Mutating a nanobody against a Musca galectin

The starting design is a 112-residue nanobody set against a mostly loop-covered face of a galectin from Musca. All structures and binding outcomes here are computed, not measured.

Galectin target: MPPIAYTTNIVPNVLQKGDKIRIKGILDDNAQEFSINFVNEICKNPDFITYHFKWLLDERVIVENYKDNGSWVDHQEQDYDSLDGSIFELEFAFQDDVIDVYKIFDNKPNRITTYEPYFELSEIKAIQVWGDVKKISELTFKYA

Starting nanobody: EVQLVESGGGLVQAGGSLRLSCVASGITIGNAILAWYRQPPGNERDWVATIKKDRIAYADSVKGRFTVSRDNAKNTLYLQMNSLEPEDTATYYCWDVRRRIWGQGTLVTVSS

Modelled complex:
């Protein structure tokens, strides 16, 4: 099992409507995939994950899911183009009932997808980055 | 106090049907996110299905054979199991996703 590429806690803060998290990173050479987990437990392999966002770069697909009691429950796929380089910049905007996901290019957000979580936003305790990520260059928490 | 009580389990021959019930108290089932899990003998607990409002998700192994429904007046969640196979033998549990509460389980045995 590969190591986590990056992780950071959100606690003691609690995510609410209006909060935003922006993540900018650099991919490995020939990266094929990476994922960002908004996890409900602070451990490597939590049993509860509010939002799993995975970008399958070669397949040009975004996978979304959540984890309930150790099980991946609701696999969803959406077509989306790959990146034009090794840099990604994503923004997760937390609303009442959804998480909006934006790809940031030239400081302009373009919506990739919208996800309806099964858990409350307040359940999210930490962020994990997995996959073909060389490093995280910027991470910004914007609390409303 | 929130409680989930499963019933309707029993012995059934392969190809048969069975309907399980999960009666909730202390919550309003129409507002809850509920799931069915099953634990085969000697194995870990496996996810079966989840219901949130009008949205229902099923494990691949049960799609087309199992149907989840609820009756808000009886505050009851149902699992209709058709075309049962011996591999469906398990203790079936009701699970409240947000409150993380299990029922006691009901045993289903499918004989060949």
């Amino acid at each position: 099992m590969p190591p986590i590429a990056y992780t950071t806690n959100i606690v003691p803060n609690v995510l609410q409507k209006g909060d935003k998290i922006r993540i900018k990173g650099i991919l490995d050479d020939n990266a094929q995939e990476f994922s960002i987990n908004f996890v409900n437990e602070i451990c490597k392999n939590p049993d509860f994950i509010t939002y799993h966002f995975k970008w399958l770069l070669d397949e040009r697909v975004i996978v979304e899911n959540y984890k309930d009691n150790g099980s991946w429950v609701d696999h969803q796929e959406q077509d989306y183009d790959s990146l034009d380089g090794s840099i990604f910049e994503l923004e997760f905007a937390f609303q009442d009932d959804v998480i909006d996901v934006y790809k940031i290019f030239d400081n302009k957000p373009n919506r990739i997808t919208t996800y309806e979580p099964y858990f409350e936003l307040s359940e999210i305790k930490a962020i994990q980055v997995w996959g073909d990520v060389k490093k995280i260059s910027e991470l910004t928490f914007k609390y409303a | 106090e929130v409680q989930l009580v499963e019933s309707g389990g029993g012995l059934v021959q392969a190809g048969g049907s069975l309907r399980l019930s999960c009666v909730a108290s202390g919550i309003t089932i129409g507002n809850a996110i509920l799931a069915w899990y099953r634990q085969p003998p000697g194995n870990e607990r496996d996810w079966v299905a989840t219901i949130k409002k009008d949205r229902i998700a099923y494990a691949d192994s049960v799609k087309g054979r199992f149907t989840v429904s609820r009756d808000n007046a009886k505050n009851t969640l149902y699992l209709q199991m058709n075309s049962l196979e011996p591999e469906d033998t398990a203790t079936y549990y009701c699970w409240d996703v947000r409150r993380r509460i299990w029922g006691q389980g009901t045993l289903v045995t499918v004989s060949s």

Numbering runs sequentially along each chain, not by an antibody scheme. Nanobody residues I33 in CDR1 and T50, K52 and R55 in CDR2 surround target Y118. Framework Y37 hydrogen-bonds to target D68, and framework W47 lies against target S71 and V73. In CDR3, W95, V97, R98 and R100 cover target F48, D68 and F119 and reach target E120 and E123. All mutations are in the nanobody.

The first mutant is R55K. The arginine rests against target Y118 and hydrogen-bonds to it. The mutation is predicted to destabilize the complex severely, and no reliable pose emerges. Lysine keeps the charge, so in this setting the flat guanidinium group may be what holds the tyrosine.

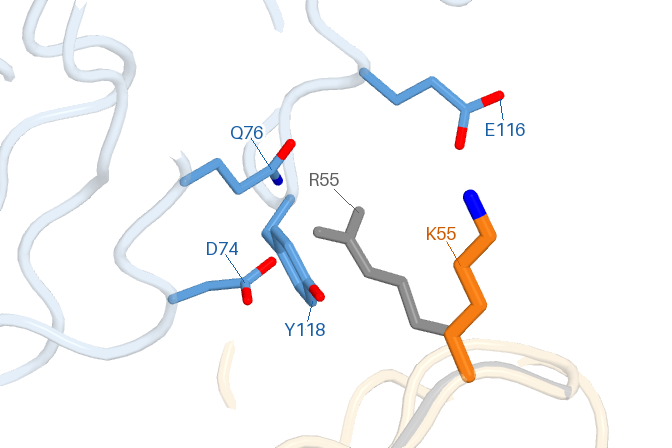
R55K laid onto the starting pose, with the old side chain gray, the new one orange and target D74, Q76, E116 and Y118 blue. Here and below, any dashes link polar atoms that lie close in one sampled model; a bond that most other predictions lack is treated as absent in the text.

T50H+R55Q changes two residues that touch target Y118. This mutant is predicted to bind far more weakly than the start and cannot be placed with confidence. Histidine may crowd the tyrosine, while glutamine gives up charge and reach.

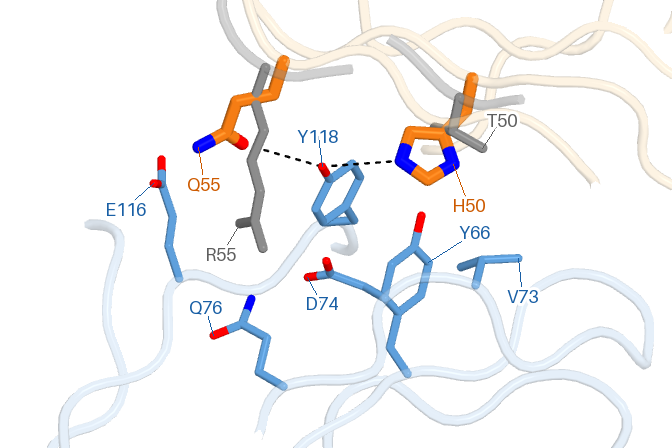
T50H+R55Q among target Y66, V73, D74, Q76, E116 and Y118.

A57N replaces a CDR2 alanine that only grazes target V73 and D74. It is predicted to stabilize the complex greatly and becomes the running best. The asparagine hydrogen-bonds to both target D74 and Y118. Its amide, able to donate and accept, probably ties together two target loops in a way a methyl group cannot.

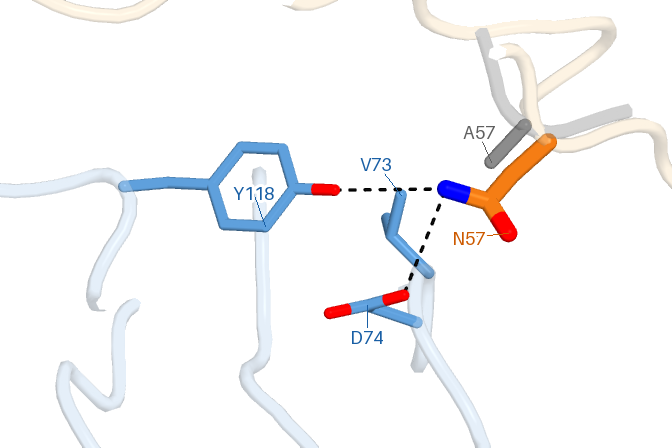
A57N beside target V73, D74 and Y118.

With N57 in place, the next mutant is T50S+K53L+R55V. T50 now touches target V73, while K53 and R55 form salt bridges with target E116 and D74, respectively. The combination is expected to hurt badly, and its pose is uncertain. Swapping two positive residues for hydrophobic ones beside acidic partners is a plausible cause, though the lost threonine methyl could also matter.

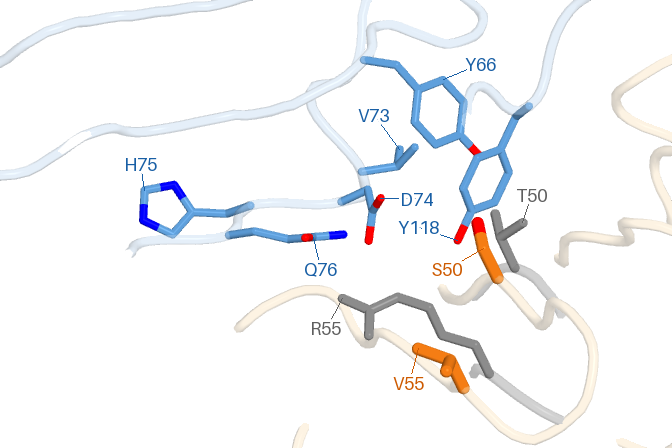
T50S and R55V near target Y66, V73, D74 and Y118.

In K52F+D54E, the outgoing lysine lies against target Y118, pairs with target E116 and hydrogen-bonds to the backbone of target P117. D54 has no lasting target contact. Much weaker binding is predicted. F52 still touches target E116 and Y118 but makes neither polar link, and E54 finds no partner. R55 gains a hydrogen bond and packing with target Y118, while R98 loses its salt bridge to target E120. The lost polar links may contribute, but neither mutation can be blamed alone.

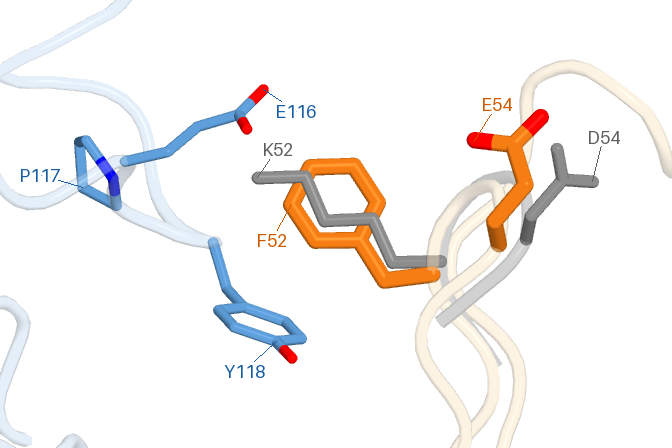
K52F+D54E with target E116, P117 and Y118.

N57D+V97G+R100K alters the asparagine bridging target D74 and Y118, the valine on target F119, and the arginine that lies on target F48 and pairs with target E123. The set is predicted to destabilize the complex heavily, leaving no dependable pose. Aspartate may repel target D74, glycine removes a hydrophobic side chain, and lysine offers an aromatic ring less flat surface.

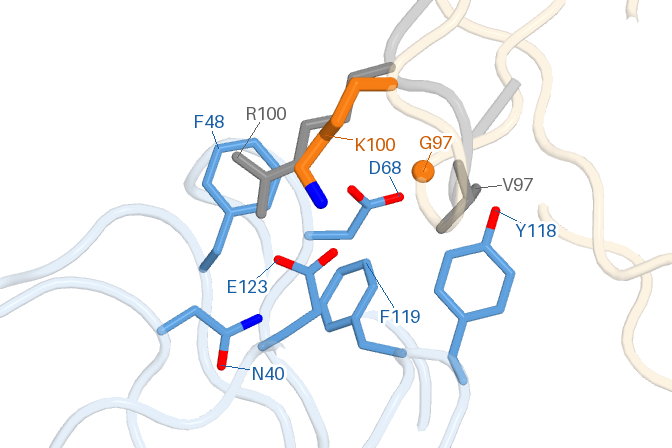
R100K and V97G near target F48, D68, F119 and E123.

Next comes I33P+K52F+V97P. I33 touches target Y118, K52 engages target E116, P117 and Y118, and V97 sits on target F119. This mutant is predicted to bind more tightly, and all three mutations are carried forward. The prolines keep their predecessors' partners, and F52 lies against target E116 and Y118. K53 and R55 add contacts with that same loop, while W95 leaves target N69. The prolines may stiffen the binding loops in a suitable shape. Since K52F also appeared in a losing mutant, its companions seem to matter.

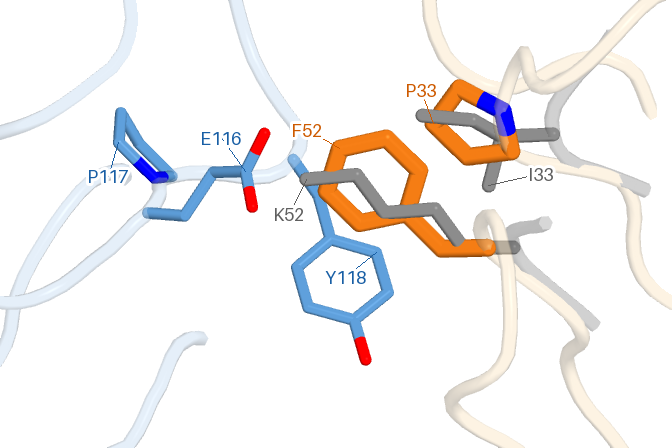
K52F and I33P beside target E116, P117 and Y118.

R98T replaces an arginine that hydrogen-bonds to the backbone of target Y118 and pairs with target E120. The change is expected to hurt. Threonine only brushes target Y118 and is probably too short to replace those links. Y37 and T50 also lose some packing, although W95 regains target N69.

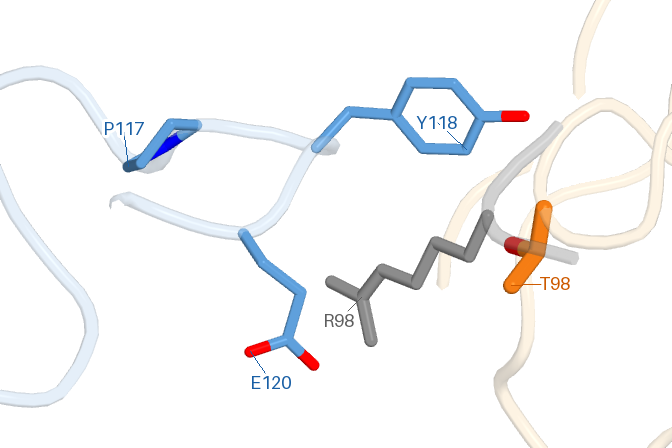
R98T with target P117, Y118 and E120.

R55K+I56L changes two CDR2 neighbours. R55 now pairs with target D74, touches target Y118 and hydrogen-bonds to the backbone of target E116, whereas I56 makes no consistent contact. The pair is predicted to stabilize the complex and joins the running best. K55 keeps the salt bridge and packing but not the backbone bond, L56 stays off the target, and N57 loses its hydrogen bond to target D74. These contacts do not explain the gain. The contrast with R55K alone could reflect L56 or the mutations adopted since.

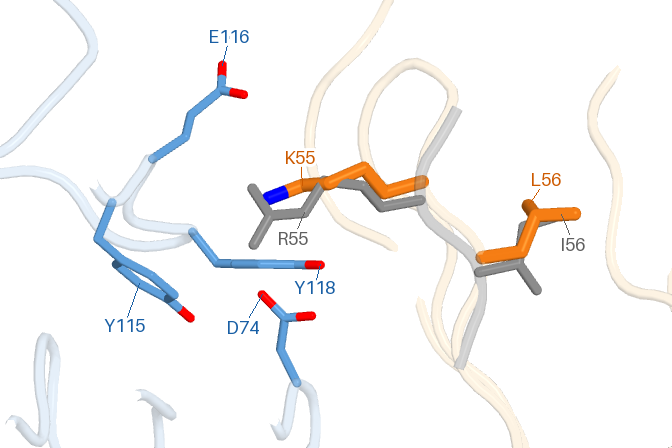
R55K+I56L near target D74, Y115, E116 and Y118.

F52W+P97F enlarges the ring against target E116 and Y118 and replaces the proline on target F119. Binding is predicted to be far weaker, with no trustworthy pose. One or both sites may lack room for the added bulk.

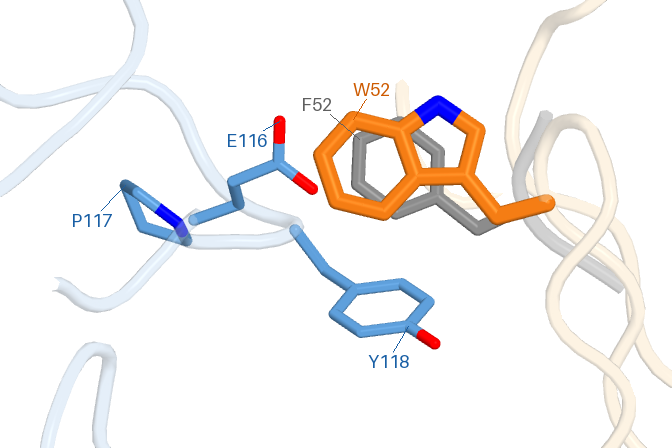
F52W, from F52W+P97F, with target E116, P117 and Y118.

F52K+P97V returns those same positions, facing target E116, Y118 and F119, to their starting residues. The reversal is expected to hurt. K52 recovers its salt bridge with target E116 and V97 touches target F119, but K53 loses its packing against target E116. This suggests that F52, P97 or both contribute something beyond P33.

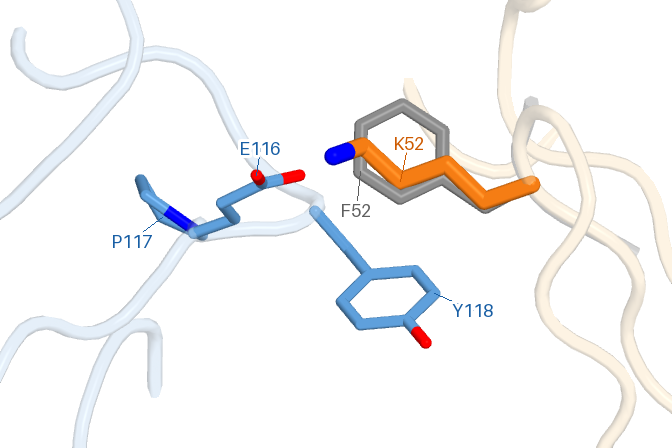
F52K beside target E116, P117 and Y118.

F52W alone changes only the phenylalanine lying on target E116 and Y118. It is predicted to destabilize the complex sharply. Tryptophan adds contact with target P117, and P97 now reaches target Y118, but N57 loses its hydrogen bond to that tyrosine. The larger ring probably disturbs how the tyrosine is held, outweighing the extra contact.

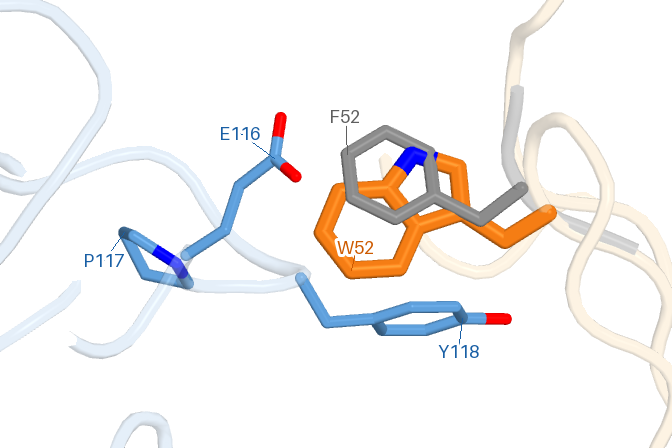
F52W alone, with target E116, P117 and Y118.

P33A+K53P+P97A replaces the prolines on target Y118 and F119 and the lysine paired with target E116. This mutant is predicted to bind much more weakly. Both alanines keep their aromatic partners, and A33 adds a backbone hydrogen bond to target Y118, but P53 loses touch with the target. Despite some new contacts elsewhere, Y37 loses a hydrogen bond to target D68 and T50 comes away from target V73 and Y118. The missing charge and altered loop shapes are both possible causes.

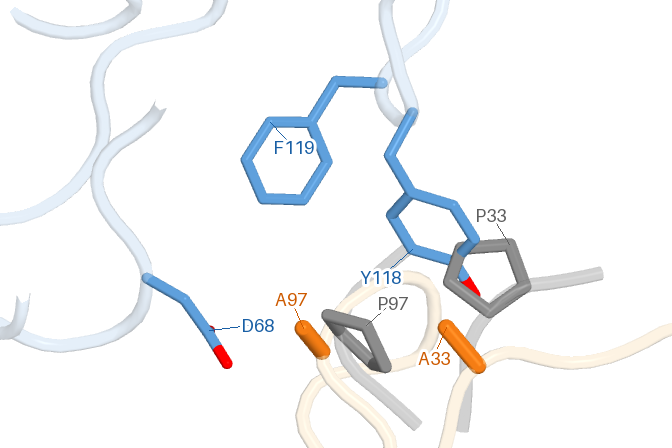
P97A and P33A near target D68, Y118 and F119.

W95R replaces the CDR3 tryptophan that rests on target F48 and hydrogen-bonds to target D68. It is expected to hurt a great deal. Arginine forms a salt bridge with target D68 but leaves target F48, and T50 and N57 lose packing around target V73. A charge pair apparently cannot make up for the broad indole ring.

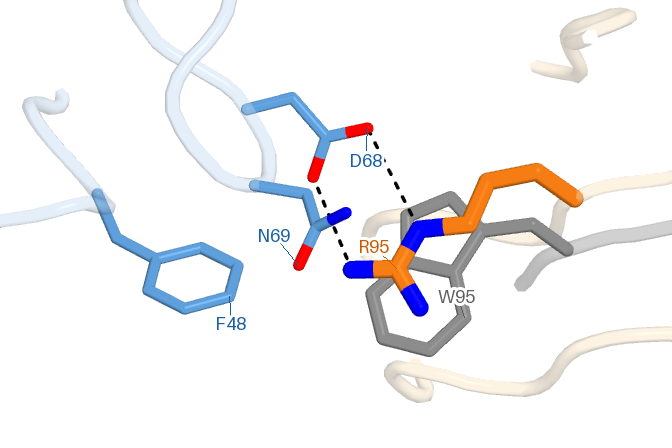
W95R beside target F48, D68 and N69.

In F52H+R98T+R100I, the old residues contact target E116 and Y118, the backbone of target Y118, and target F48 and E123, respectively. The complex is predicted to be strongly destabilized, and no convincing pose is found. R98T was already unfavorable alone, and removing another arginine from this acidic interface may compound the loss. The histidine's share is unknown.

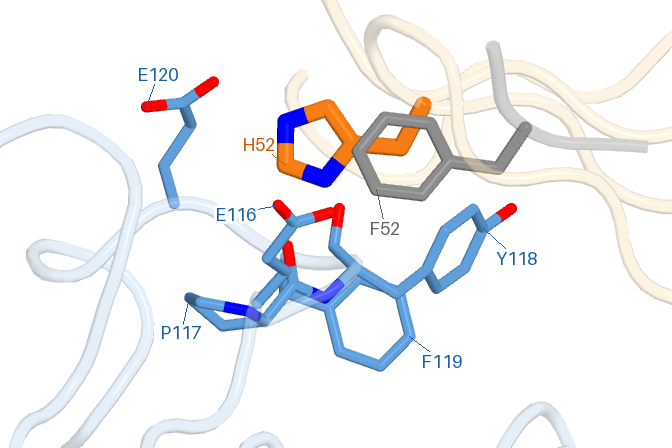
F52H with target E116, P117, Y118, F119 and E120.

F52Y+N57I+P97T changes the ring on target E116 and Y118, the asparagine hydrogen-bonded to target Y118, and the proline on target F119. Weaker binding is predicted. Y52 adds a hydrogen bond to the backbone of target P117, and T97 still touches target F119. I57 lies against target V73, D74 and Y118 without a hydrogen bond. Losing that bond or the proline's rigidity may outweigh the gains.

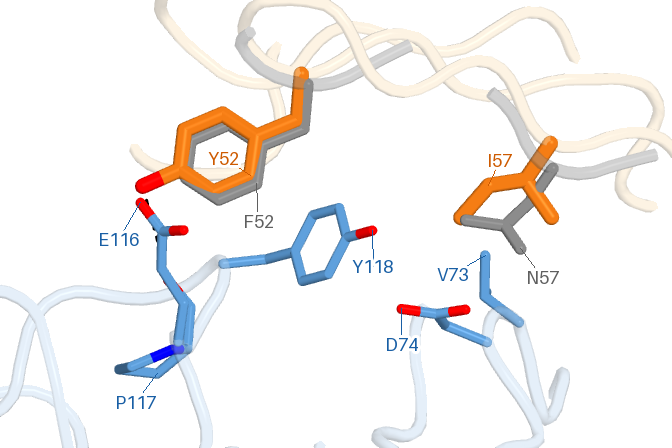
N57I and F52Y among target V73, D74, E116, P117 and Y118.

The best design overall is I33P+K52F+R55K+I56L+A57N+V97P. It has a confidently modelled interface and is predicted to bind far more tightly than the start.

Final nanobody: EVQLVESGGGLVQAGGSLRLSCVASGITIGNAPLAWYRQPPGNERDWVATIFKDKLNYADSVKGRFTVSRDNAKNTLYLQMNSLEPEDTATYYCWDPRRRIWGQGTLVTVSS

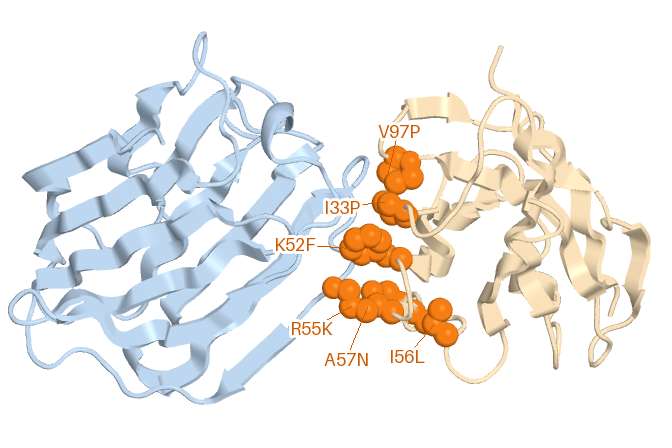
The whole final complex, with the target pale blue, the nanobody pale orange and side chains that differ from the start as orange spheres.

The predictions favor a binder that encloses target Y118 and meets the surrounding acidic residues with hydrogen bonds and positive charge. The clearest preference is asparagine at binder position 57, between target D74 and Y118. F52, P33 and P97 are favored as a group against target Y118 and F119. K53 and K55 pair with target E116 and D74, though K55 was favored only alongside L56 in an already improved design. On the other side, the favored binder keeps W95 and R100 on target F48, Y37 on target D68, and the long R98 on the backbone of target Y118. The predictions argue against tryptophan at 52, arginine at 95, threonine at 98, and combinations that strip positive charge from CDR2 or CDR3.